# Substitutions in a nanobody against a DUF3368 protein

The target is a bacterial protein containing a DUF3368 domain, and the binder is a nanobody.

Target sequence: MPESGSAYYFDTVTLSNFALSGRLDLVIARYGRCANVTSQVLDEVADEIVAGYSRLREVEKAVANGEFGDAGSFNSDERDTYRGLLRALSPGEASCITLALTRGGVVVTDDRAARNCCFDYNIDVTGTVGILKACVLDGTLSGQEADEVLKSMTAAGYRSPVRGISAIVR

Starting nanobody: EVQLVESGGGLVQPGGSLRLSCAASGGDSSINYVGWFRQAPGKEREFVAAILTLIDITAYADSVKGRFTISADNSKNTAYLQMNSLKPEDTAVYYCAKRKSSNEYDWGQGTLVTVSS

Predicted starting complex, target first:
């Protein structure tokens, strides 16, 4: 279980995939306070709620209940890094990568540009499929259960790179 | 087995300038993310400056903004710290560091900068 080691910085899209599928519980149970939702990501979640994605209120509730870690405010070098990353990335993605660069930890994102940035700077990265795969490998979900979660995510708009989790787990 | 070798330290008067170099060699010697840190006697190591060379982002501690400039030459696997308007409180051992992984850095052995009249 990843709870006692690294921080995990979740971008908006990845949190949305879990929340809109009704399975934000998987993130909370697996990561707890090692999962961090930055203020920039929370702002983006709020915008999505206003845009009609009301189930994302589950993310706001989890933050308010202290179920995620609190990374706090940027220091000055983090602000400089964040500002620079905004040239190429969304505020949520830029905030996650900023904290990973300065504080260590794992960025959780499915976005290709954000993942490429992580690879370029030797930041560990995972995403929606990686988390579902980890849940199968550690017995939290069966392969079939993970496939059902993935199906719910794709029905809500997620563009999955795989057709099923069971097919990529051995 | 990357090696980082700092150079350019020395004794300088207040208001003077120094240019530090950090040359990376061996192993993965690319300098995609390089930082400078310093440690004064009796104090903890503190951040000075960093550069993300692939997208040309620089970051500085508030105490050095406007006086220090970080740069890099990827063709030479070398990062530089130009230090102008030096003050006695800049006296420290300066270390360069290269990101190895999310939670690890490769560190140089350091170069001493002394700012004293």
């Amino acid at each position: 279980m990843p709870e006692s080691g690294s921080a995990y910085y979740f971008d908006t899209v990845t949190l949305s995939n879990f929340a809109l599928s009704g399975r934000l519980d998987l993130v909370i149970a697996r990561y707890g306070r090692c999962a961090n939702v930055t203020s920039q990501v929370l702002d983006e979640v709020a915008d999505e709620i206003v845009a009609g994605y009301s189930r994302l209120r589950e993310v706001e509730k989890a933050v308010a209940n202290g179920e995620f870690g609190d990374a706090g405010s940027f220091n000055s070098d983090e602000r400089d890094t964040y500002r620079g990353l905004l040239r190429a990335l969304s505020p949520g993605e830029a905030s996650c990568i900023t904290l990973a660069l300065t504080r260590g930890g794992v960025v959780v994102t499915d976005d290709r540009a954000a993942r490429n940035c992580c690879f370029d700077y030797n930041i560990d990265v995972t995403g929606t499929v990686g988390i579902l795969k980890a849940c199968v490998l550690d017995g939290t979900l069966s392969g079939q259960e993970a496939d059902e979660v993935l199906k719910s995510m794709t029905a809500a708009g997620y563009r999955s790179p795989v057709r099923g989790i069971s097919a990529i787990v051995r | 087995e990357v090696q980082l070798v700092e150079s350019g330290g020395g004794l300088v008067q207040p208001g003077g300038s120094l240019r530090l170099s950090c040359a990376a060699s061996g192993g993965d010697s690319s300098i995609n993310y390089v930082g400078w840190f310093r440690q004064a006697p009796g104090k903890e190591r503190e951040f000075v400056a960093a550069i993300l060379t692939l997208i040309d982002i620089t970051a500085y501690a508030d105490s050095v903004k406007g006086r220090f400039t970080i740069s890099a030459d990827n063709s030479k696997n070398t990062a530089y710290l130009q230090m102008n308007s030096l003050k006695p409180e800049d006296t420290a051992v300066y270390y360069c560091a290269k990101r190895k992984s999310s939670n690890e850095y490769d560190w140089g052995q350091g170069t001493l900068v002394t700012v004293s009249s």

Numbering is sequential along each chain, without an antibody scheme. The site on the target combines helical residues, including Asp77, Asp80, Gly84, Leu85, Leu101, Asp120 and Tyr121, with loop residues such as Gly104, Gly105, Asn122 and Asp124. The nanobody meets it with its binding loops (CDR1, CDR2 and CDR3) and part of its framework.

Every structure and outcome here reflects a prediction model's view of the interface, not a laboratory measurement. Each round makes one substitution in the template, the best nanobody so far.

## Round 1: aspartate 28 to glutamine

Q: What does changing aspartate 28 to glutamine do in CDR1?

A: The modelled interface deteriorates, and the template stays. Asp28 only grazes target Asn122, yet with neutral glutamine the nanobody cannot be placed reliably. So faint a contact does not explain the result.

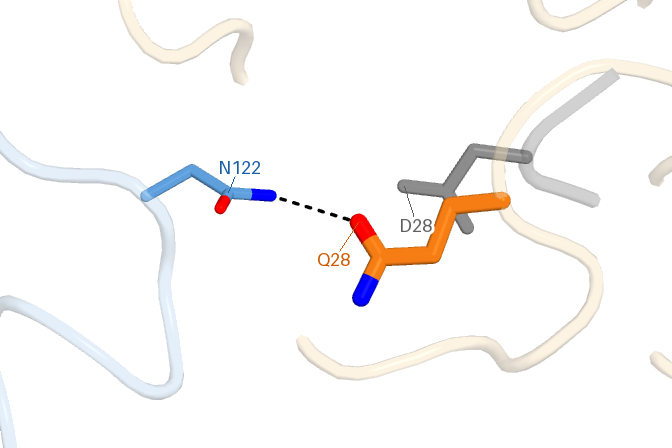
Aspartate 28 to glutamine near target Asn122, with the old side chain gray, the new one orange and the target blue. Only one of the repeated predictions is pictured each time, with dashes for its possible hydrogen bonds; the text follows the consensus of the predictions, so the two can differ.

## Round 2: serine 102 to glutamine

Q: How does serine 102 to glutamine fare in CDR3?

A: It is predicted to weaken binding and is dropped. Ser102 hydrogen bonds to the backbone of target Gly105 and Asp124, and pairs backbone to backbone with target Asn122. The variant has no dependable binding position, perhaps because glutamine is too long for this close approach.

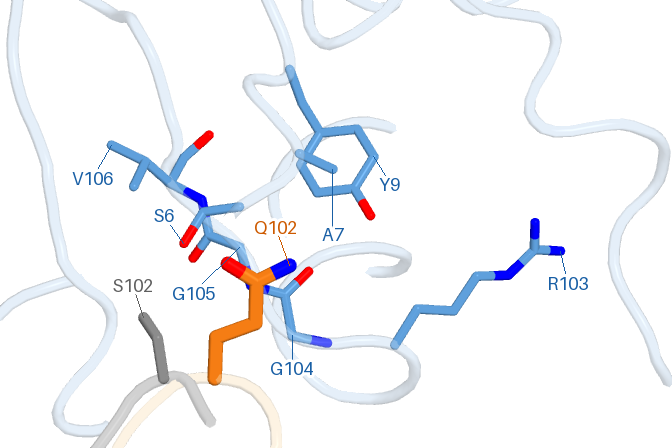
Serine 102 to glutamine, laid onto the earlier pose, near target Ser6, Gly104 and Gly105.

## Round 3: serine 30 to asparagine

Q: What follows from serine 30 to asparagine in CDR1?

A: The modelled interface improves greatly, and this becomes the template. Neither residue touches the target steadily. Elsewhere, binder Lys65 gains a hydrogen bond to target Ser76, and binder Ser102 settles against target Gly104. The effect may be indirect, perhaps through loop shape.

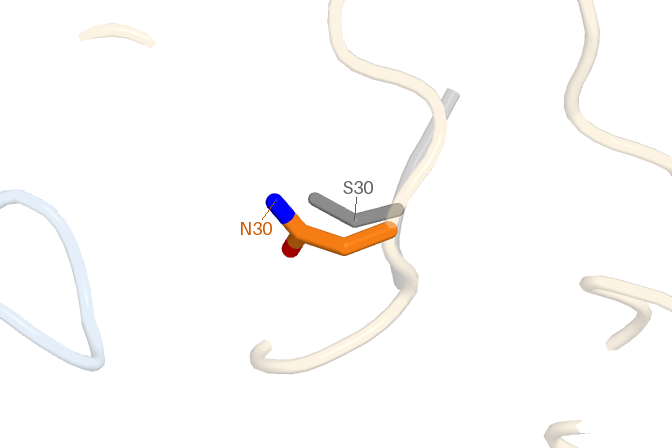
Serine 30 to asparagine, with no target residue close enough to draw.

## Round 4: isoleucine 57 to valine

Q: What is the effect of isoleucine 57 to valine in CDR2?

A: Predicted binding is essentially unchanged, so the template keeps Ile57. Isoleucine rests against target Gly84 and Leu85, while valine, a carbon smaller, reaches only Gly84. Binder Ile55 also loses its packing with target Tyr121. A slightly smaller nonpolar side chain seems sufficient at position 57.

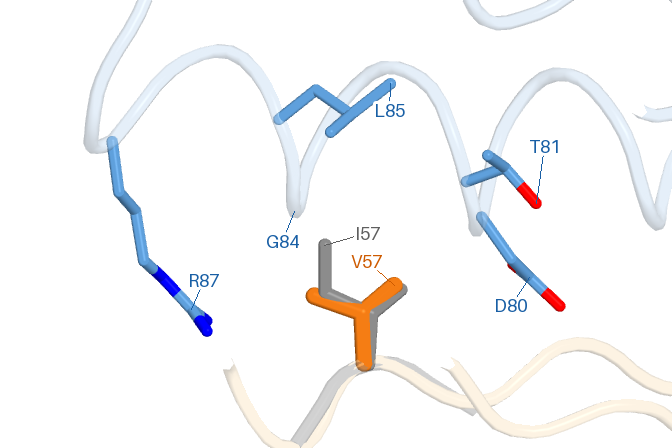
Isoleucine 57 to valine, near target Gly84 and Leu85.

## Round 5: asparagine 32 to tyrosine

Q: How does the design respond to asparagine 32 to tyrosine in CDR1?

A: The modelled interaction gets much weaker, and Asn32 stays. Asparagine hydrogen bonds to the backbone of target Asp120 and lies against target Tyr121. With tyrosine, the complex becomes uncertain. A bulky ring probably cannot reproduce the small amide's fit.

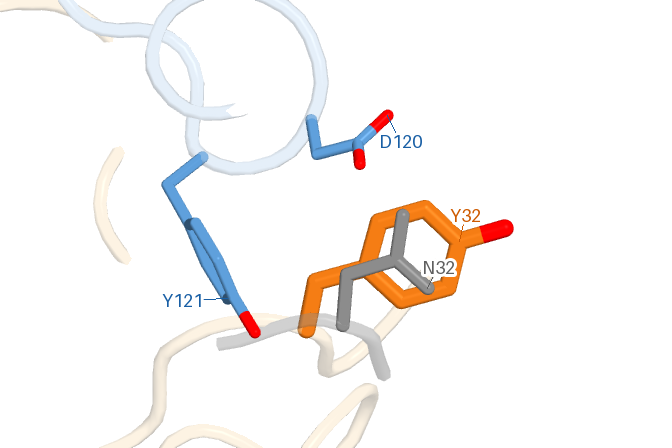
Asparagine 32 to tyrosine, beside target Asp120 and Tyr121.

## Round 6: isoleucine 57 to serine

Q: What happens with isoleucine 57 to serine?

A: The variant is predicted to bind far more weakly and is set aside. Packing against target Gly84 and Leu85 gives way to an unreliable placement. Since valine is tolerated, this helix surface appears to need nonpolar bulk that serine lacks.

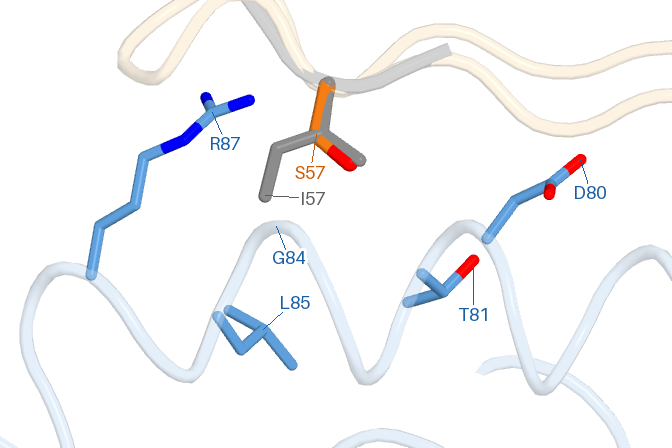
Isoleucine 57 to serine, laid onto the earlier pose, near target Gly84 and Leu85.

## Round 7: isoleucine 55 to arginine

Q: What does isoleucine 55 to arginine do in CDR2?

A: The modelled interface deteriorates sharply, leaving the template unchanged. Ile55 leans on target Tyr121 and hydrogen bonds to it through the binder backbone. Arginine yields no trustworthy arrangement, suggesting that a long, charged side chain suits this aromatic patch poorly.

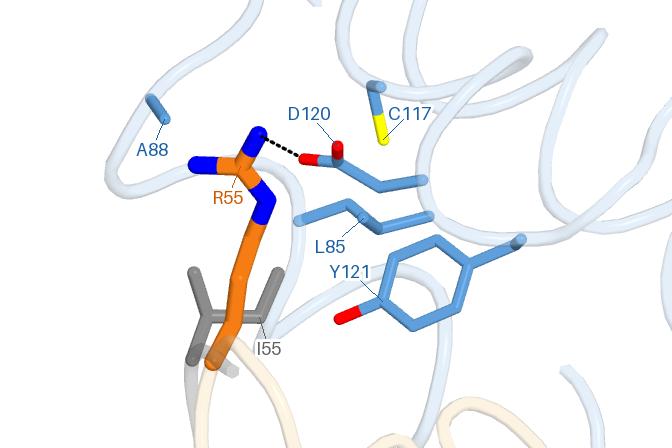
Isoleucine 55 to arginine, near target Leu85, Cys117 and Tyr121.

## Round 8: serine 101 to arginine

Q: How does serine 101 to arginine fare in CDR3?

A: It is predicted to weaken binding greatly and is not kept. Ser101 just brushes target Asn122 and Asp124. Arginine could in principle pair with that aspartate, but no convincing complex emerges. The loop may lack room for it.

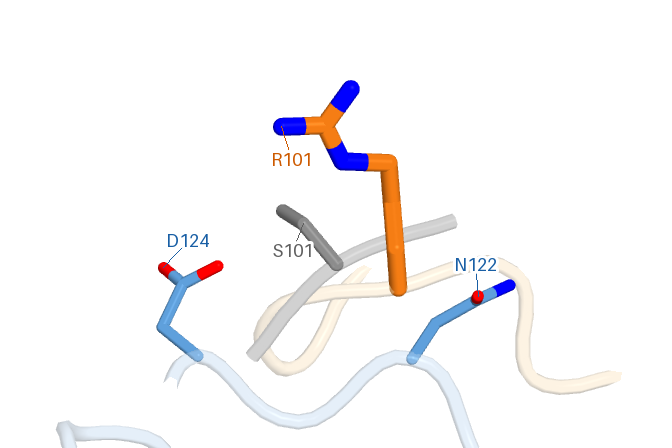
Serine 101 to arginine, beside target Asn122 and Asp124.

## Round 9: leucine 52 to isoleucine

Q: What comes of leucine 52 to isoleucine in CDR2?

A: The modelled interaction gets much weaker, so Leu52 remains. Leucine sits against target Tyr121, whereas its isomer leaves the nanobody's position unresolved. Isoleucine branches closer to the backbone, so shape seems to matter beyond size and hydrophobicity.

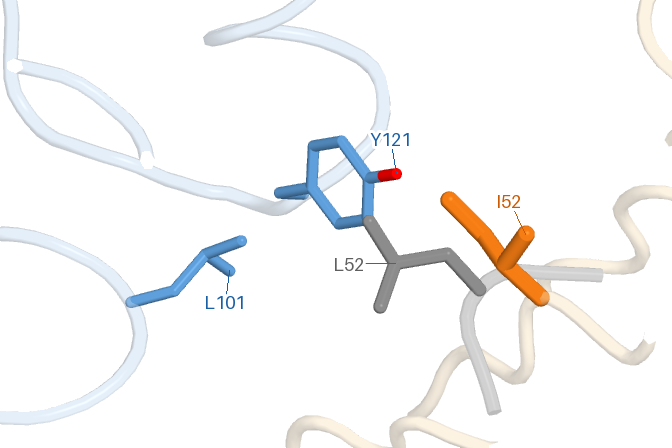
Leucine 52 to isoleucine, near target Leu101 and Tyr121.

## Round 10: serine 102 to asparagine

Q: What is the effect of serine 102 to asparagine?

A: The variant is predicted to bind more weakly, and Ser102 stays. Asparagine loses serine's hydrogen bonds and only skims target Gly104, Gly105 and Asp124. Like glutamine, it may be too large.

Contacts also shift elsewhere. Binder Tyr33 and Arg99 gain contacts with target Tyr121, and binder Asp62 forms a salt bridge with target Arg79. Hydrogen bonds disappear from binder Asn32 to target Asp120, and from binder Asp62 and Lys65 to target Ser76.

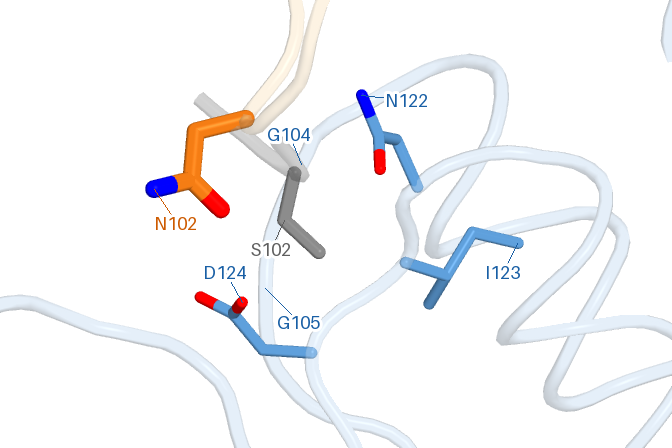
Serine 102 to asparagine, near target Gly104, Gly105 and Asp124.

## Round 11: arginine 99 to asparagine

Q: What follows from arginine 99 to asparagine in CDR3?

A: The modelled interface deteriorates severely, and the template holds. Arg99 both packs against and hydrogen bonds with target Leu101 and Asn122. The variant cannot be positioned with confidence, plausibly because asparagine lacks arginine's reach.

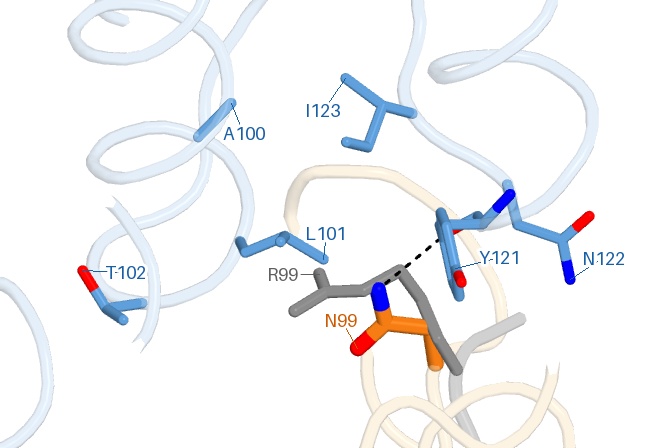
Arginine 99 to asparagine, near target Leu101, Tyr121 and Asn122.

## Round 12: leucine 52 to threonine

Q: How does leucine 52 to threonine affect the design?

A: It is predicted to bind much more weakly, so the substitution is dropped. Leucine's contact with target Tyr121 gives way to an uncertain complex. Threonine branches early, like isoleucine, and is smaller and more polar, so it probably covers the ring poorly.

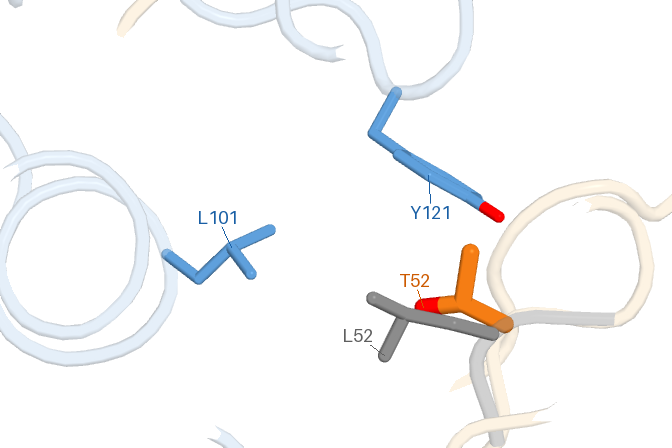
Leucine 52 to threonine, laid onto the earlier pose, near target Leu101 and Tyr121.

## Round 13: leucine 52 to phenylalanine

Q: What happens with leucine 52 to phenylalanine?

A: The modelled interaction gets far weaker, and Leu52 is retained. Phenylalanine might have stacked where leucine meets target Tyr121, but no reliable binding mode appears. Together, the variants here suggest a space closely fitted to leucine.

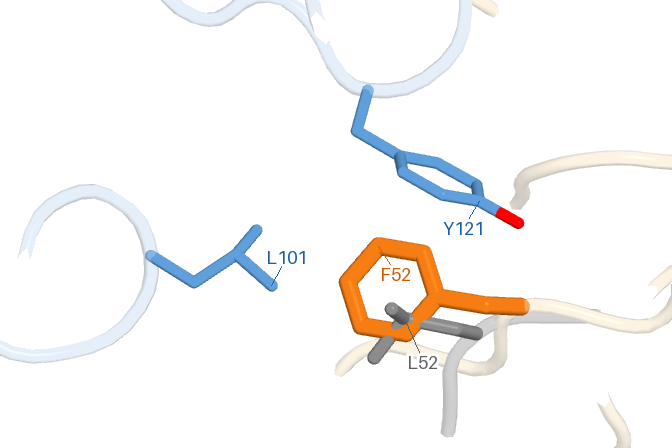
Leucine 52 to phenylalanine, near target Leu101 and Tyr121.

## Round 14: isoleucine 55 to leucine

Q: What comes of isoleucine 55 to leucine?

A: It is predicted to strengthen binding and joins Asn30 in the template. Leucine keeps the same packing and backbone hydrogen bond with target Tyr121. The contacts therefore do not explain the gain, though leucine's branching may fit more comfortably.

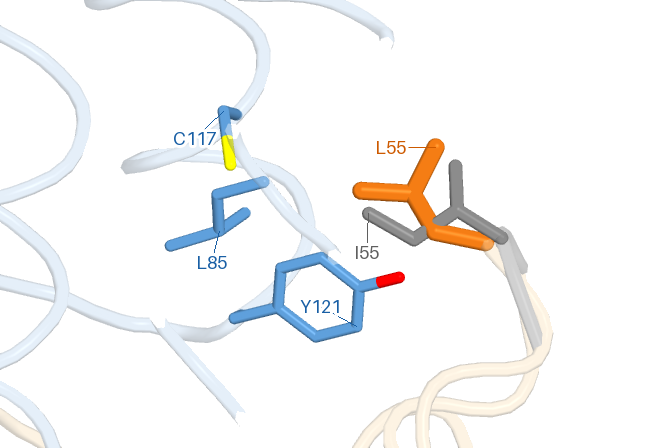
Isoleucine 55 to leucine, near target Leu85, Cys117 and Tyr121.

## Round 15: leucine 54 to glycine

Q: What does leucine 54 to glycine do in CDR2?

A: The modelled interface deteriorates greatly, so Leu54 stays. Glycine preserves the backbone hydrogen bond to target Tyr121 but loses the packing against target Asp120 and Tyr121. The missing side chain is the likely cause, and glycine may also loosen the loop.

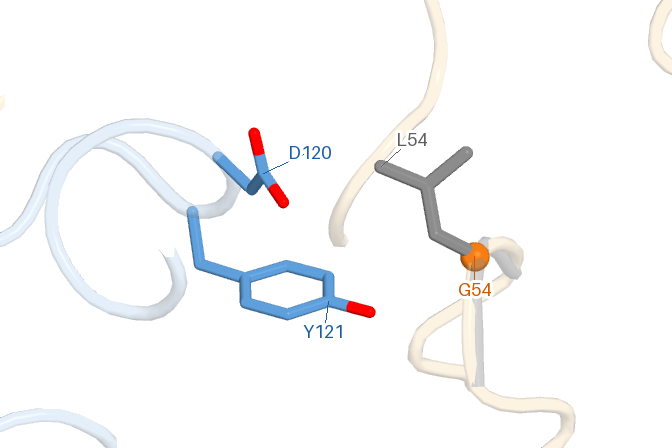
Leucine 54 to glycine, beside target Asp120 and Tyr121.

## Round 16: serine 102 to glycine

Q: How does serine 102 to glycine fare?

A: The variant is predicted to bind far more weakly and is discarded. Serine's hydrogen bonds and packing vanish, leaving glancing contact with target Ala100, Gly104 and Asn122. Binder Arg99 trades its earlier contacts with target Asn122 for hydrogen bonds to the backbone of target Tyr121 and Asn122. Smallness alone seems insufficient without serine's hydroxyl.

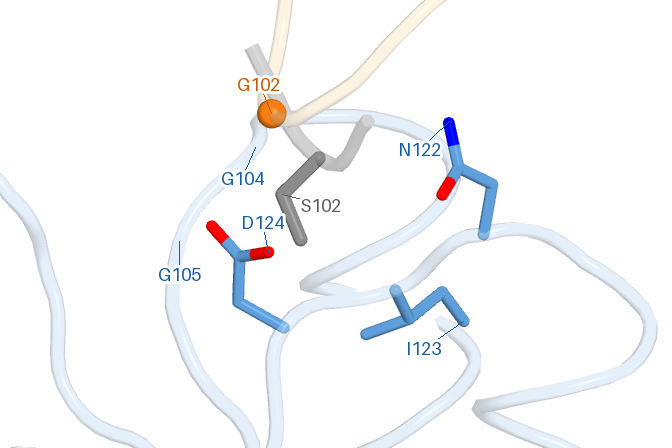
Serine 102 to glycine, near target Gly104, Asn122 and Asp124.

## Round 17: asparagine 30 to serine

Q: What is the effect of asparagine 30 to serine, with Leu55 now present?

A: The modelled interaction gets weaker, and Asn30 is kept. Neither residue has a lasting target contact, but binder Ser102 loses the packing against target Gly104 gained in round 3. This supports an indirect role for Asn30.

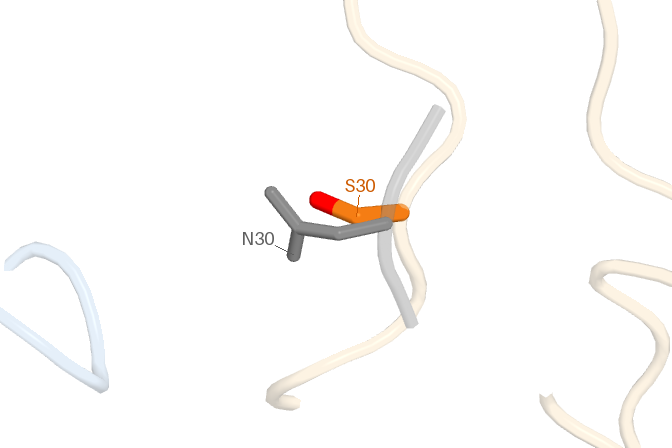
Asparagine 30 to serine, with no target residue close enough to draw.

## Serine 30 to asparagine with isoleucine 55 to leucine

The best design carries these two substitutions. Its interface is modelled with confidence, and it is predicted to bind much more tightly than the starting nanobody.

Final nanobody: EVQLVESGGGLVQPGGSLRLSCAASGGDSNINYVGWFRQAPGKEREFVAAILTLLDITAYADSVKGRFTISADNSKNTAYLQMNSLKPEDTAVYYCAKRKSSNEYDWGQGTLVTVSS

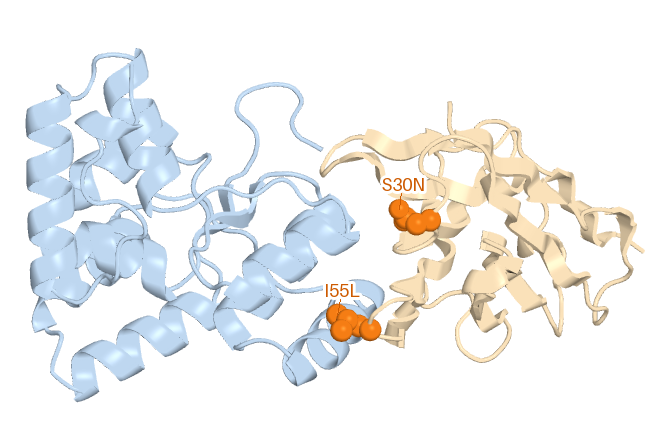
The final complex, with the target pale blue, the binder pale orange, and the substituted Asn30 and Leu55 side chains as orange spheres.

## What this target wants from a binder

The predictions favor a snug, mostly nonpolar surround for target Tyr121: leucines at binder positions 52, 54 and 55, with asparagine at 32 bonding to the neighboring target backbone. Binder position 57 accepts isoleucine or valine against target Gly84.

In CDR3, they favor a long arginine at 99 reaching target Leu101 and Asn122, serine over arginine at 101, and serine at 102 for hydrogen bonds to the target's loop backbones. Asparagine is preferred at binder position 30 despite having no steady contact. Framework contacts with target Ser76, Asp77 and Asp80 complete the modelled interface, though no substitution tests them directly.

The predictions argue against adding bulk at binder positions 32, 101 or 102, removing the side chain at 54 or 102, shortening 99 or reshaping Leu52. They also disfavor glutamine at 28, arginine at 55 and serine at 57.